A histidine stands on a helix of the target with an arginine right beside it, a polar landmark on a site that also offers small alanines, oily leucines and a few acidic side chains. The target is a ChlI/MoxR AAA lid domain-containing protein from a Phycisphaerales bacterium, and the sequence here may be just one domain of it.

Target sequence: MKSLEPVVDGEEIVELQRRVDAVRIDQSLVDYILQLVTVTREHDDLLIGISPRGSIALSQAARATAVLADRDYCIPEDIVMNVLPVCAHRIISKSVMHSGDTMTTRRIMQQILETVPSPA

The binder is a helical minibinder of 87 residues, starting from this sequence: SRAQLRSLLEQLLVTFIVAQREIEDAGEDNPAARREGVADARRRYEELARSATPDERRVLSALDDRVAAILAGEATGGISEYLRIVQ

Predicted complex (target, then binder):
């Protein structure tokens, strides 16, 4: 019978974070992250877009995803799957000030993700 | 399915790794950054709990205390315990 045995302990999580820092991310993927950030900062429905700290958090999440997939490099899917969980709470919608519930930050971020082409 | 559960648990693990990094990088001087990393972990946990099958819920309920400890800013070691349960 399979049990939930430890695979990673506290010292292993620190080593895992070191591996995250070593993950390579191609310039095209960095540019994609920056494009997402720029779009959020210029978006008509957003009062506040993604900050520089938010872009760092997204790159770190993508690198962690690569490590867990046993890769030492990122792919576009690593970024795409992390956009909502990382970024949706880091933006502020203008509609919060006017109607309260017509659009959420998740819906706006999803629209941006669907609009901005990832580097295939 | 089992593949879907693994994918969701890996995404939760990613979220906690990033949260622990932000907690460590922020130190005591940047509580807003600490809260943002923890909020990501909380939100993802809530999404998994909302859509979880009974088997998935058993796994997720073992993580509730770890999520609470992370939200209180109490322990980076809580992520280690979480990794043991998820694996």

Every structure and binding outcome below is a computer prediction, not a measurement. Each design adds a mutation to the reference, meaning the best design so far. At first that is the starting binder, which lays its first helix across the target's Ala61 and Ala64 and reaches the target's His89 and Arg90 with its second.

What does I85L do in the binder's fourth helix? It leaves predicted binding about the same. The binder's Ile85 only grazes the target's Leu4, and leucine makes no lasting contact, although the pose shifts. There seems to be little here to gain or lose, and the reference stands.

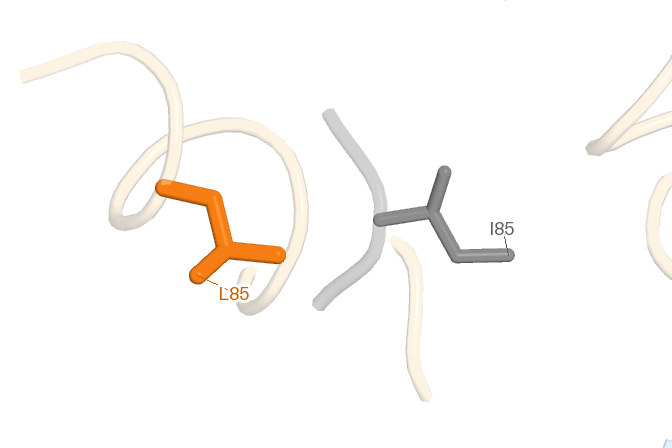
I85L, with the old binder laid onto the new pose and no target residue near enough to draw; close-ups show the old side chain in gray, the new one in orange and target residues in blue. In every panel, a dashed line is a polar contact in that particular model; a bond that most other predictions lack is treated as absent in the text.

How does the first helix take I17A? The mutant is predicted to bind far more weakly. The binder's Ile17 rests against the target's Leu16 and Ala64, and with alanine there is no reliable pose at all. A lone methyl group probably cannot fill the space over this nonpolar patch. Ile17 stays.

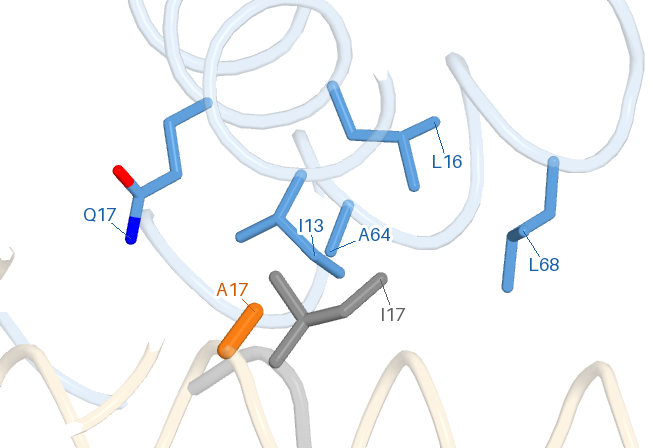
I17A with the target's Ile13, Leu16, Gln17, Ala64 and Leu68.

What about Q11S, earlier in the same helix? This design is about as good a predicted binder as the reference. The binder's Gln11 leans on the target's Met81, while the shorter serine has no regular partner. That contact appears dispensable, but removing it earns nothing, so the mutation is dropped.

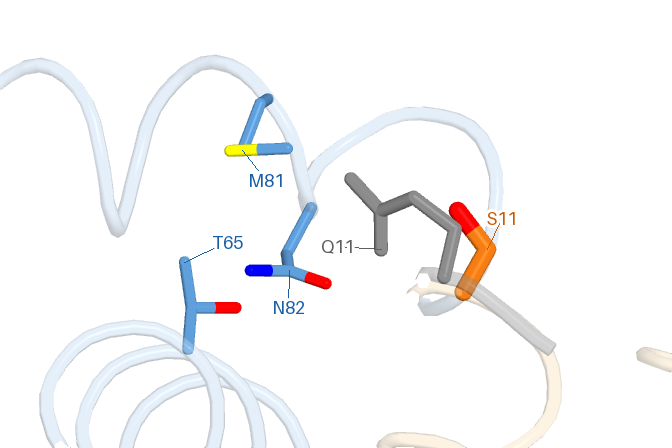
Q11S with the target's Thr65, Met81 and Asn82.

What happens with I85M, back in the fourth helix? Predicted binding hardly moves. Methionine is longer and more flexible than the binder's Ile85, yet it gives up the faint touch on the target's Leu4 and finds nothing steady instead. As with leucine, the reference is unchanged.

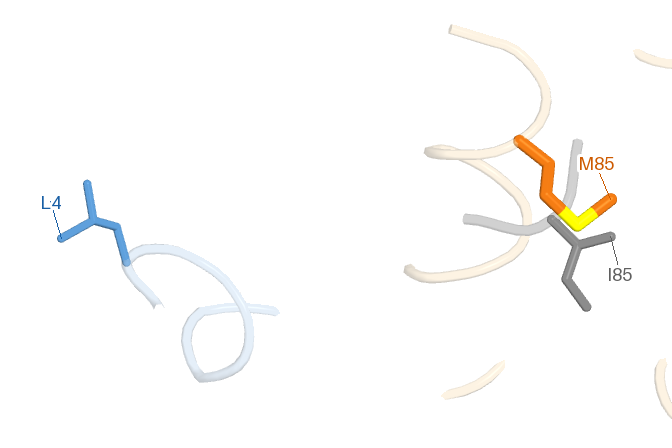
I85M with the target's Leu4.

How does I17M compare? It is predicted to bind about as well as the reference. Like isoleucine, the binder's Met17 covers the target's Leu16 and Ala64, and it also reaches the target's Gln17. Elsewhere, the binder's Glu36 gains a salt bridge to the target's Arg53. The additions bring no clear benefit and isoleucine is retained. Set beside alanine, the result suggests that this position needs nonpolar bulk but is flexible about its shape.

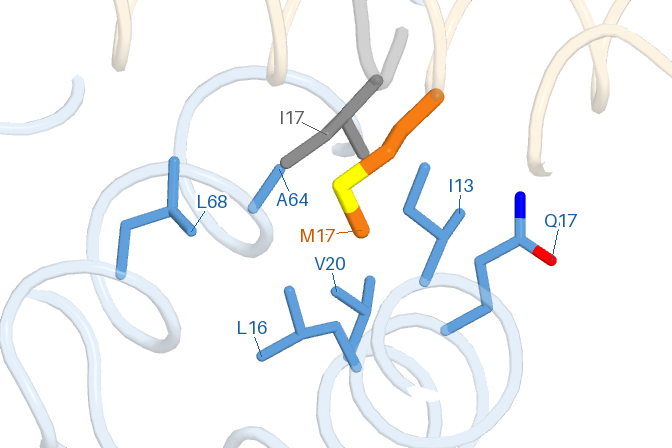
I17M with the target's Ile13, Leu16, Gln17, Val20, Ala64 and Leu68.

What comes of D40S, in the second helix? It is predicted to stabilize the complex greatly. The binder's Asp40 makes a hydrogen bond to the target's His89 and a salt bridge to the target's Arg90, whereas serine hydrogen-bonds to both. The pose shifts, and the binder's Arg21 comes to rest on the target's Gln60.

Giving up a salt bridge might look costly, but the binder's Glu22 already pairs with that arginine. One possibility is that a small, neutral hydroxyl relieves crowding of negative charge and lets the helices settle differently. D40S becomes the reference.

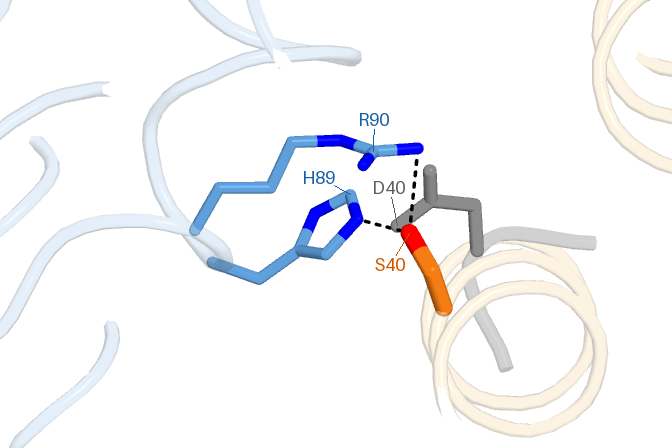
D40S with the target's His89 and Arg90, the old binder laid onto the new pose.

Where does S80E leave things? Predicted binding is essentially unchanged. In the fourth helix, the binder's Ser80 hydrogen-bonds to the target's Glu12. Glutamate, which shares that partner's charge, lies against the target's Gly10 instead, in a shifted pose. The exchange seems to be an even one and is not adopted.

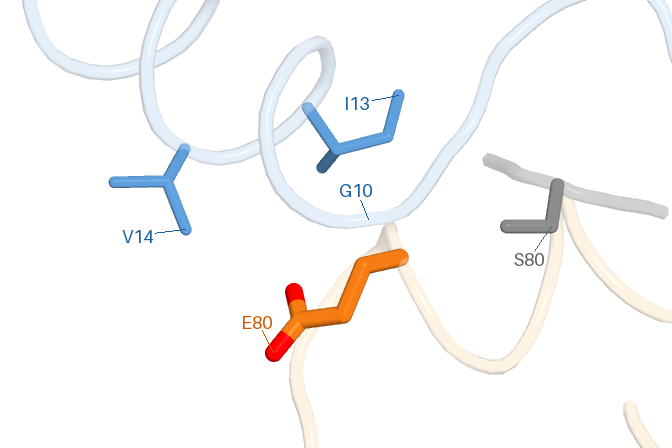
S80E with the target's Gly10, Ile13 and Val14, the old binder laid onto the new pose.

And E10L, in the first helix? It makes a much poorer predicted binder. The binder's Glu10 lies against the target's Leu68, so leucine might seem a natural match, yet the mutant has no dependable pose. The old contact does not explain this. Perhaps the position needs a side chain that can touch the target while keeping a polar tip in water. Glu10 is kept.

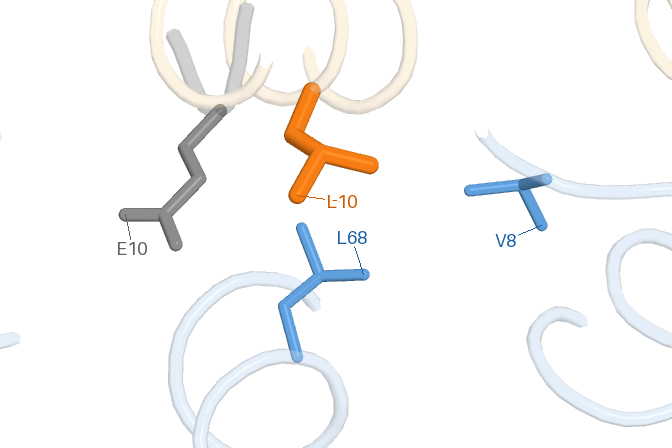
E10L with the target's Val8 and Leu68.

What is the effect of R21S, further along that helix? It is predicted to destabilize the complex severely. The binder's Arg21 forms a salt bridge with the target's Asp21 and lies along the target's Gln60. With serine, no convincing pose emerges. The likely cause is the loss of both charge and reach, and the arginine stays.

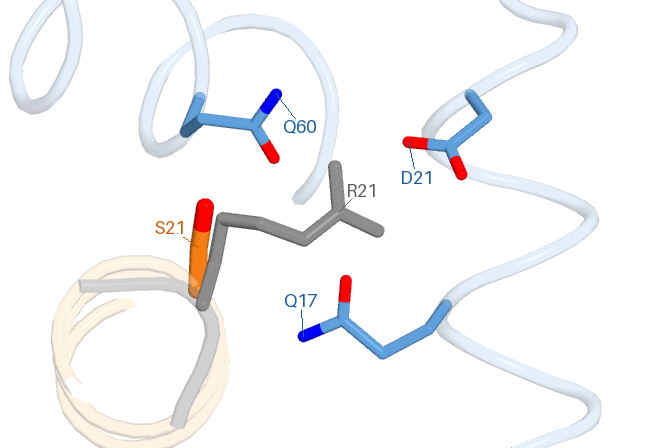
R21S with the target's Gln17, Asp21 and Gln60, the variant laid onto the earlier design's pose.

How does the neighboring mutation E22D fare? The design is predicted to bind far worse. The binder's Glu22 forms a salt bridge with the target's Arg90, and so does aspartate, so the contacts alone do not account for the drop. Aspartate is a carbon shorter and less comfortable in a helix, which could strain the pairing or the helix that presents it. The reference keeps glutamate.

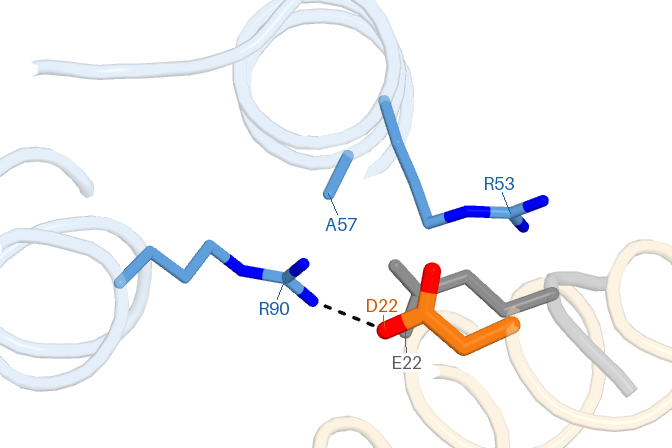
E22D with the target's Arg53, Ala57 and Arg90.

What does R21N give? It gives a far poorer predicted binder. Where the binder's Arg21 meets the target's Asp21 and Gln60, asparagine leaves the complex without a trustworthy pose. Its amide can make hydrogen bonds, but like serine it is short and uncharged, so polarity alone seems insufficient. The mutation is discarded.

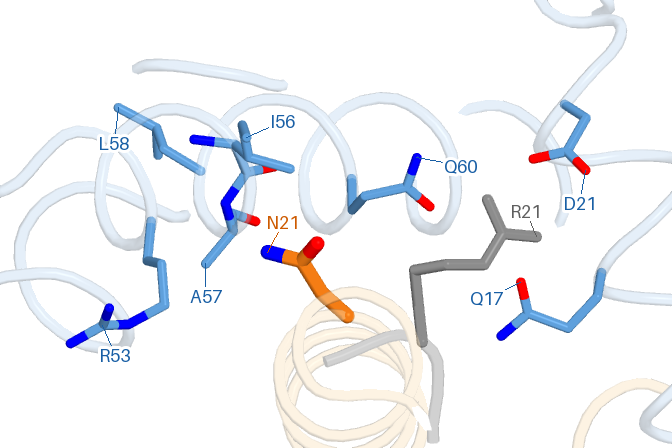
R21N with the target's Gln17, Asp21, Arg53, Ile56, Ala57, Leu58 and Gln60, the variant laid onto the earlier design's pose.

What follows from Q4H, near the start of the first helix? The mutant is predicted to bind much more tightly. Neither glutamine nor histidine at this binder position holds a contact with the target, but the pose shifts. The binder's Gln11, Val14 and Phe16 gain packing against the target's Met81, Thr65 and Ile13, respectively. Meanwhile the binder's Leu13 leaves the target's Leu68, and its Arg21 leaves the target's Gln60.

The effect is presumably indirect, through how the first helix sits, and the contacts do not reveal why histidine causes it. The reference now carries Q4H/D40S.

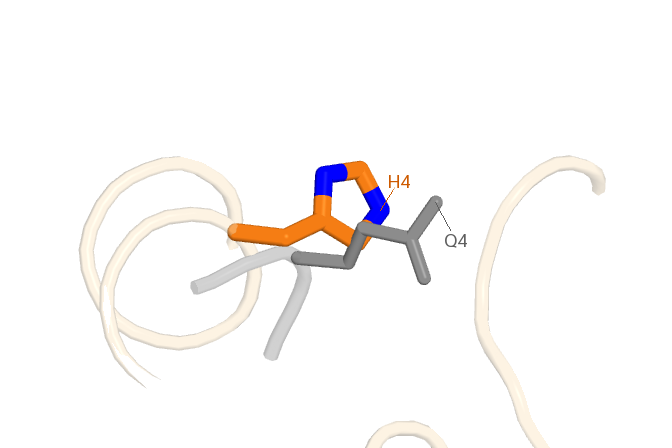
Q4H, with no target residue close enough to be drawn.

What does T76E do in the loop before the fourth helix? It has little effect on predicted binding. The binder's Thr76 makes a backbone-to-backbone hydrogen bond with the target's Gly10, whereas glutamate just brushes the target's Asp9, Gly10 and Ile13. The binder's Gln87, however, gains a hydrogen bond to the backbone of the target's Val67 and packs against the target's Leu68. Loss and gain may cancel, and threonine remains.

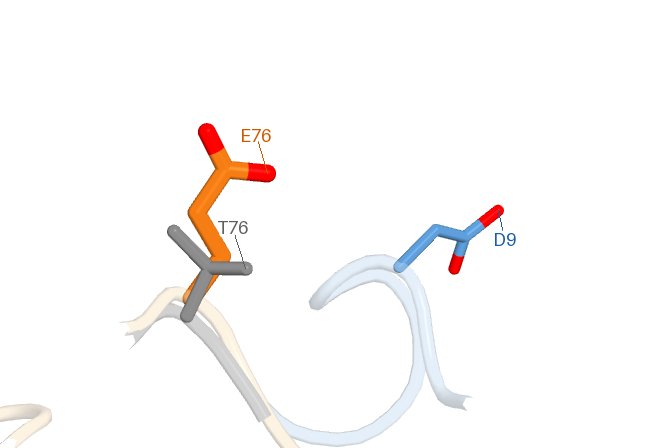
T76E with the target's Asp9.

What about D25E, toward the end of the first helix? The design is predicted to bind neither better nor worse. The binder's Asp25 has no persistent partner on the target, and lengthening it by a carbon does not supply one. The reference holds.

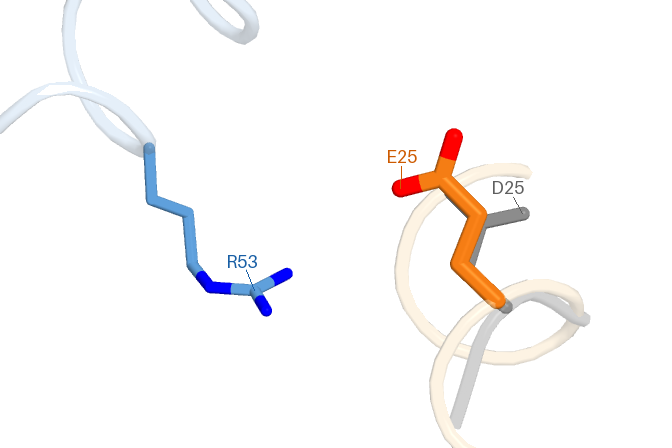
D25E with the target's Arg53.

How does I79L play out in the fourth helix? Predicted affinity stays roughly level. The binder's Ile79 skims the target's Ile13 and Leu16. Leucine sits more firmly on that Ile13, and its backbone hydrogen-bonds to the target's Glu12. The closer fit brings no clear advantage and is not carried forward.

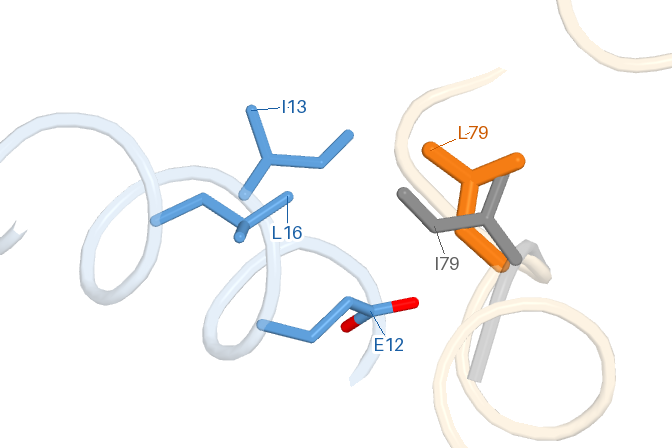
I79L with the target's Glu12, Ile13 and Leu16.

And S80L, one position along? It is a similar predicted binder to the reference. In the current pose, the binder's Ser80 only lightly touches the target's Glu12, while leucine packs against it and adds a hydrogen bond through the backbone. With small, acidic and oily side chains all tolerated, this position seems to contribute little. Serine stays.

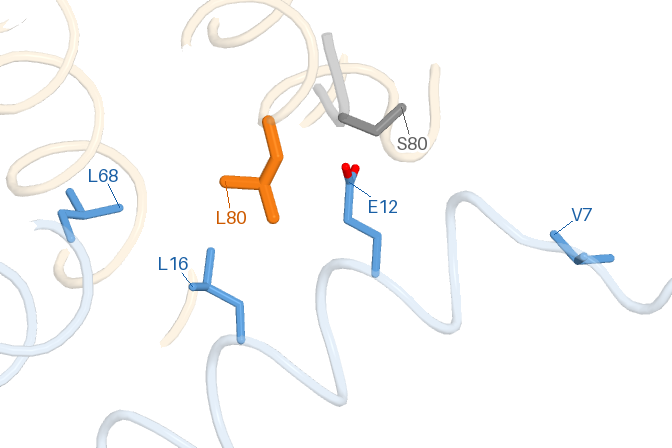
S80L with the target's Val7, Glu12, Leu16 and Leu68.

What happens to the second helix with E47S? The complex is predicted to be about as stable as before. The binder's Glu47 hydrogen-bonds to the target's His89 and forms a salt bridge with the target's Arg106. Serine keeps neither, and the binder's Gln11 also slips off the target's Met81. These polar pairings may be worth little more than the interactions with water they replace. The reference is left as it is.

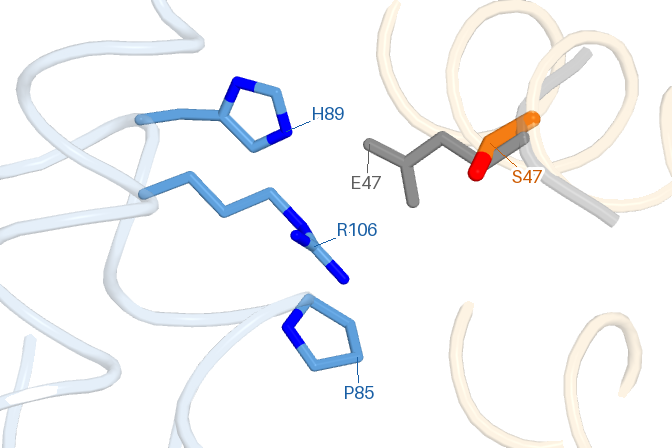
E47S with the target's Pro85, His89 and Arg106.

How does R21Y perform? It is predicted to bind far more weakly. In this reference, the binder's Arg21 packs against and hydrogen-bonds to the target's Gln17, besides its salt bridge to the target's Asp21. Tyrosine lies on the target's Ile56 and Gln60 instead. As the pose shifts, the binder's Leu13 returns to the target's Leu68, but its Gln11, Val14 and Phe16 lose the target's Met81, Thr65 and Ile13.

Bulk does not appear to replace arginine. Serine, asparagine and tyrosine all lack its positive charge, which points to the salt bridge as an anchor. Arg21 is retained.

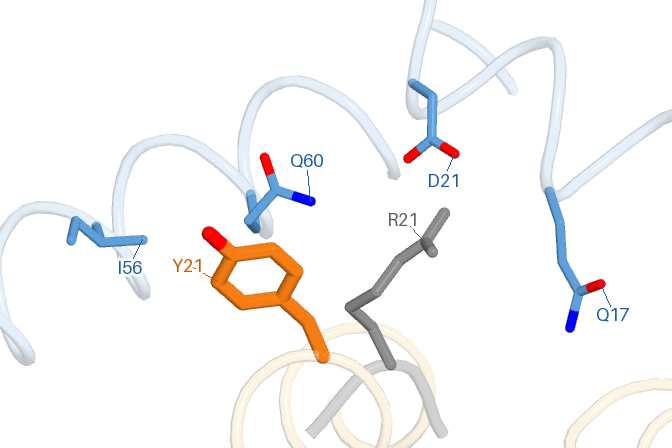
R21Y with the target's Gln17, Asp21, Ile56 and Gln60.

What does V14Q do in the middle of the first helix? It is predicted to destabilize the complex substantially. The binder's Val14 nestles against the target's Ala61, Ala64 and Thr65. Glutamine keeps the alanines and hydrogen-bonds to the target's Asn82, but loses Thr65. The binder's Leu13 picks up the target's Leu68, and its Gln20 gains the target's Ile13 while its Ile70 loses it. A long polar side chain probably fits this shallow, largely nonpolar spot too poorly for a hydrogen bond to compensate. Valine stays.

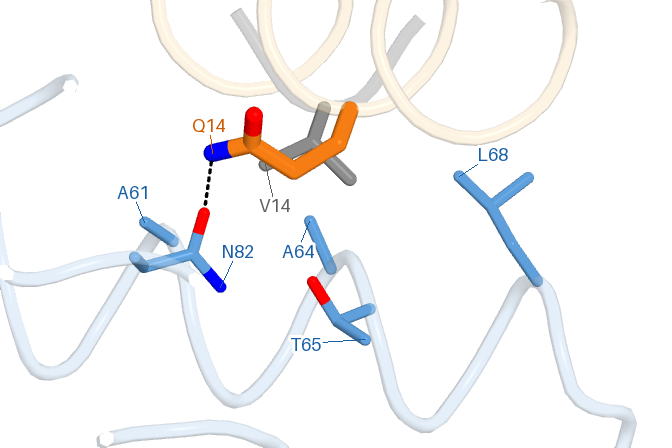
V14Q with the target's Ala61, Ala64, Thr65, Leu68 and Asn82.

The best design overall is Q4H/D40S, a far better predicted binder than the start, with a confidently modelled interface.

Its sequence is: SRAHLRSLLEQLLVTFIVAQREIEDAGEDNPAARREGVASARRRYEELARSATPDERRVLSALDDRVAAILAGEATGGISEYLRIVQ

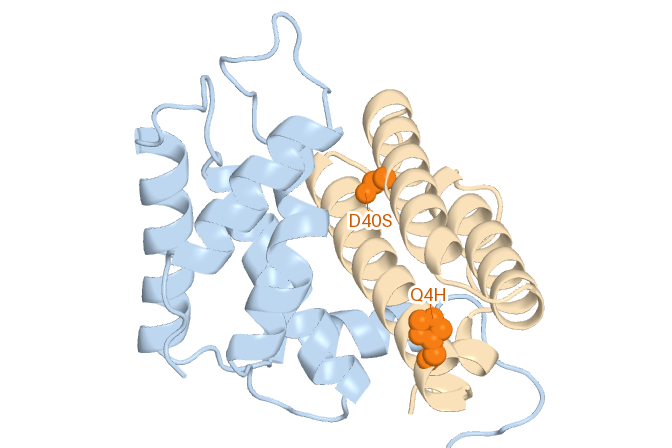
The whole final complex, with the target in pale blue, the binder in pale orange and the side chains that differ from the start as orange spheres.

So what does this target want? The predictions favor a binder whose first helix carries the interface. That means a compact nonpolar side chain such as valine at binder position 14, over the target's Ala61, Ala64 and Thr65, and a larger one, isoleucine or methionine, at 17, over the target's Leu16 and Ala64. Beyond these, they favor arginine at binder position 21 for the target's Asp21, and full-length glutamate at 22 for the target's Arg90. Glutamate is also preferred to leucine at 10, beside the target's Leu68.

Serine is favored over aspartate at binder position 40, and histidine over glutamine at 4, though neither holds a steady target contact in the final model and both may act through the pose. Binder positions 11, 25, 47, 76, 79, 80 and 85 tolerate the mutations tried without a clear gain. The changes to avoid, by these predictions, are shrinking 17, making 14 long and polar, removing the charge at 21, shortening 22 and putting leucine at 10.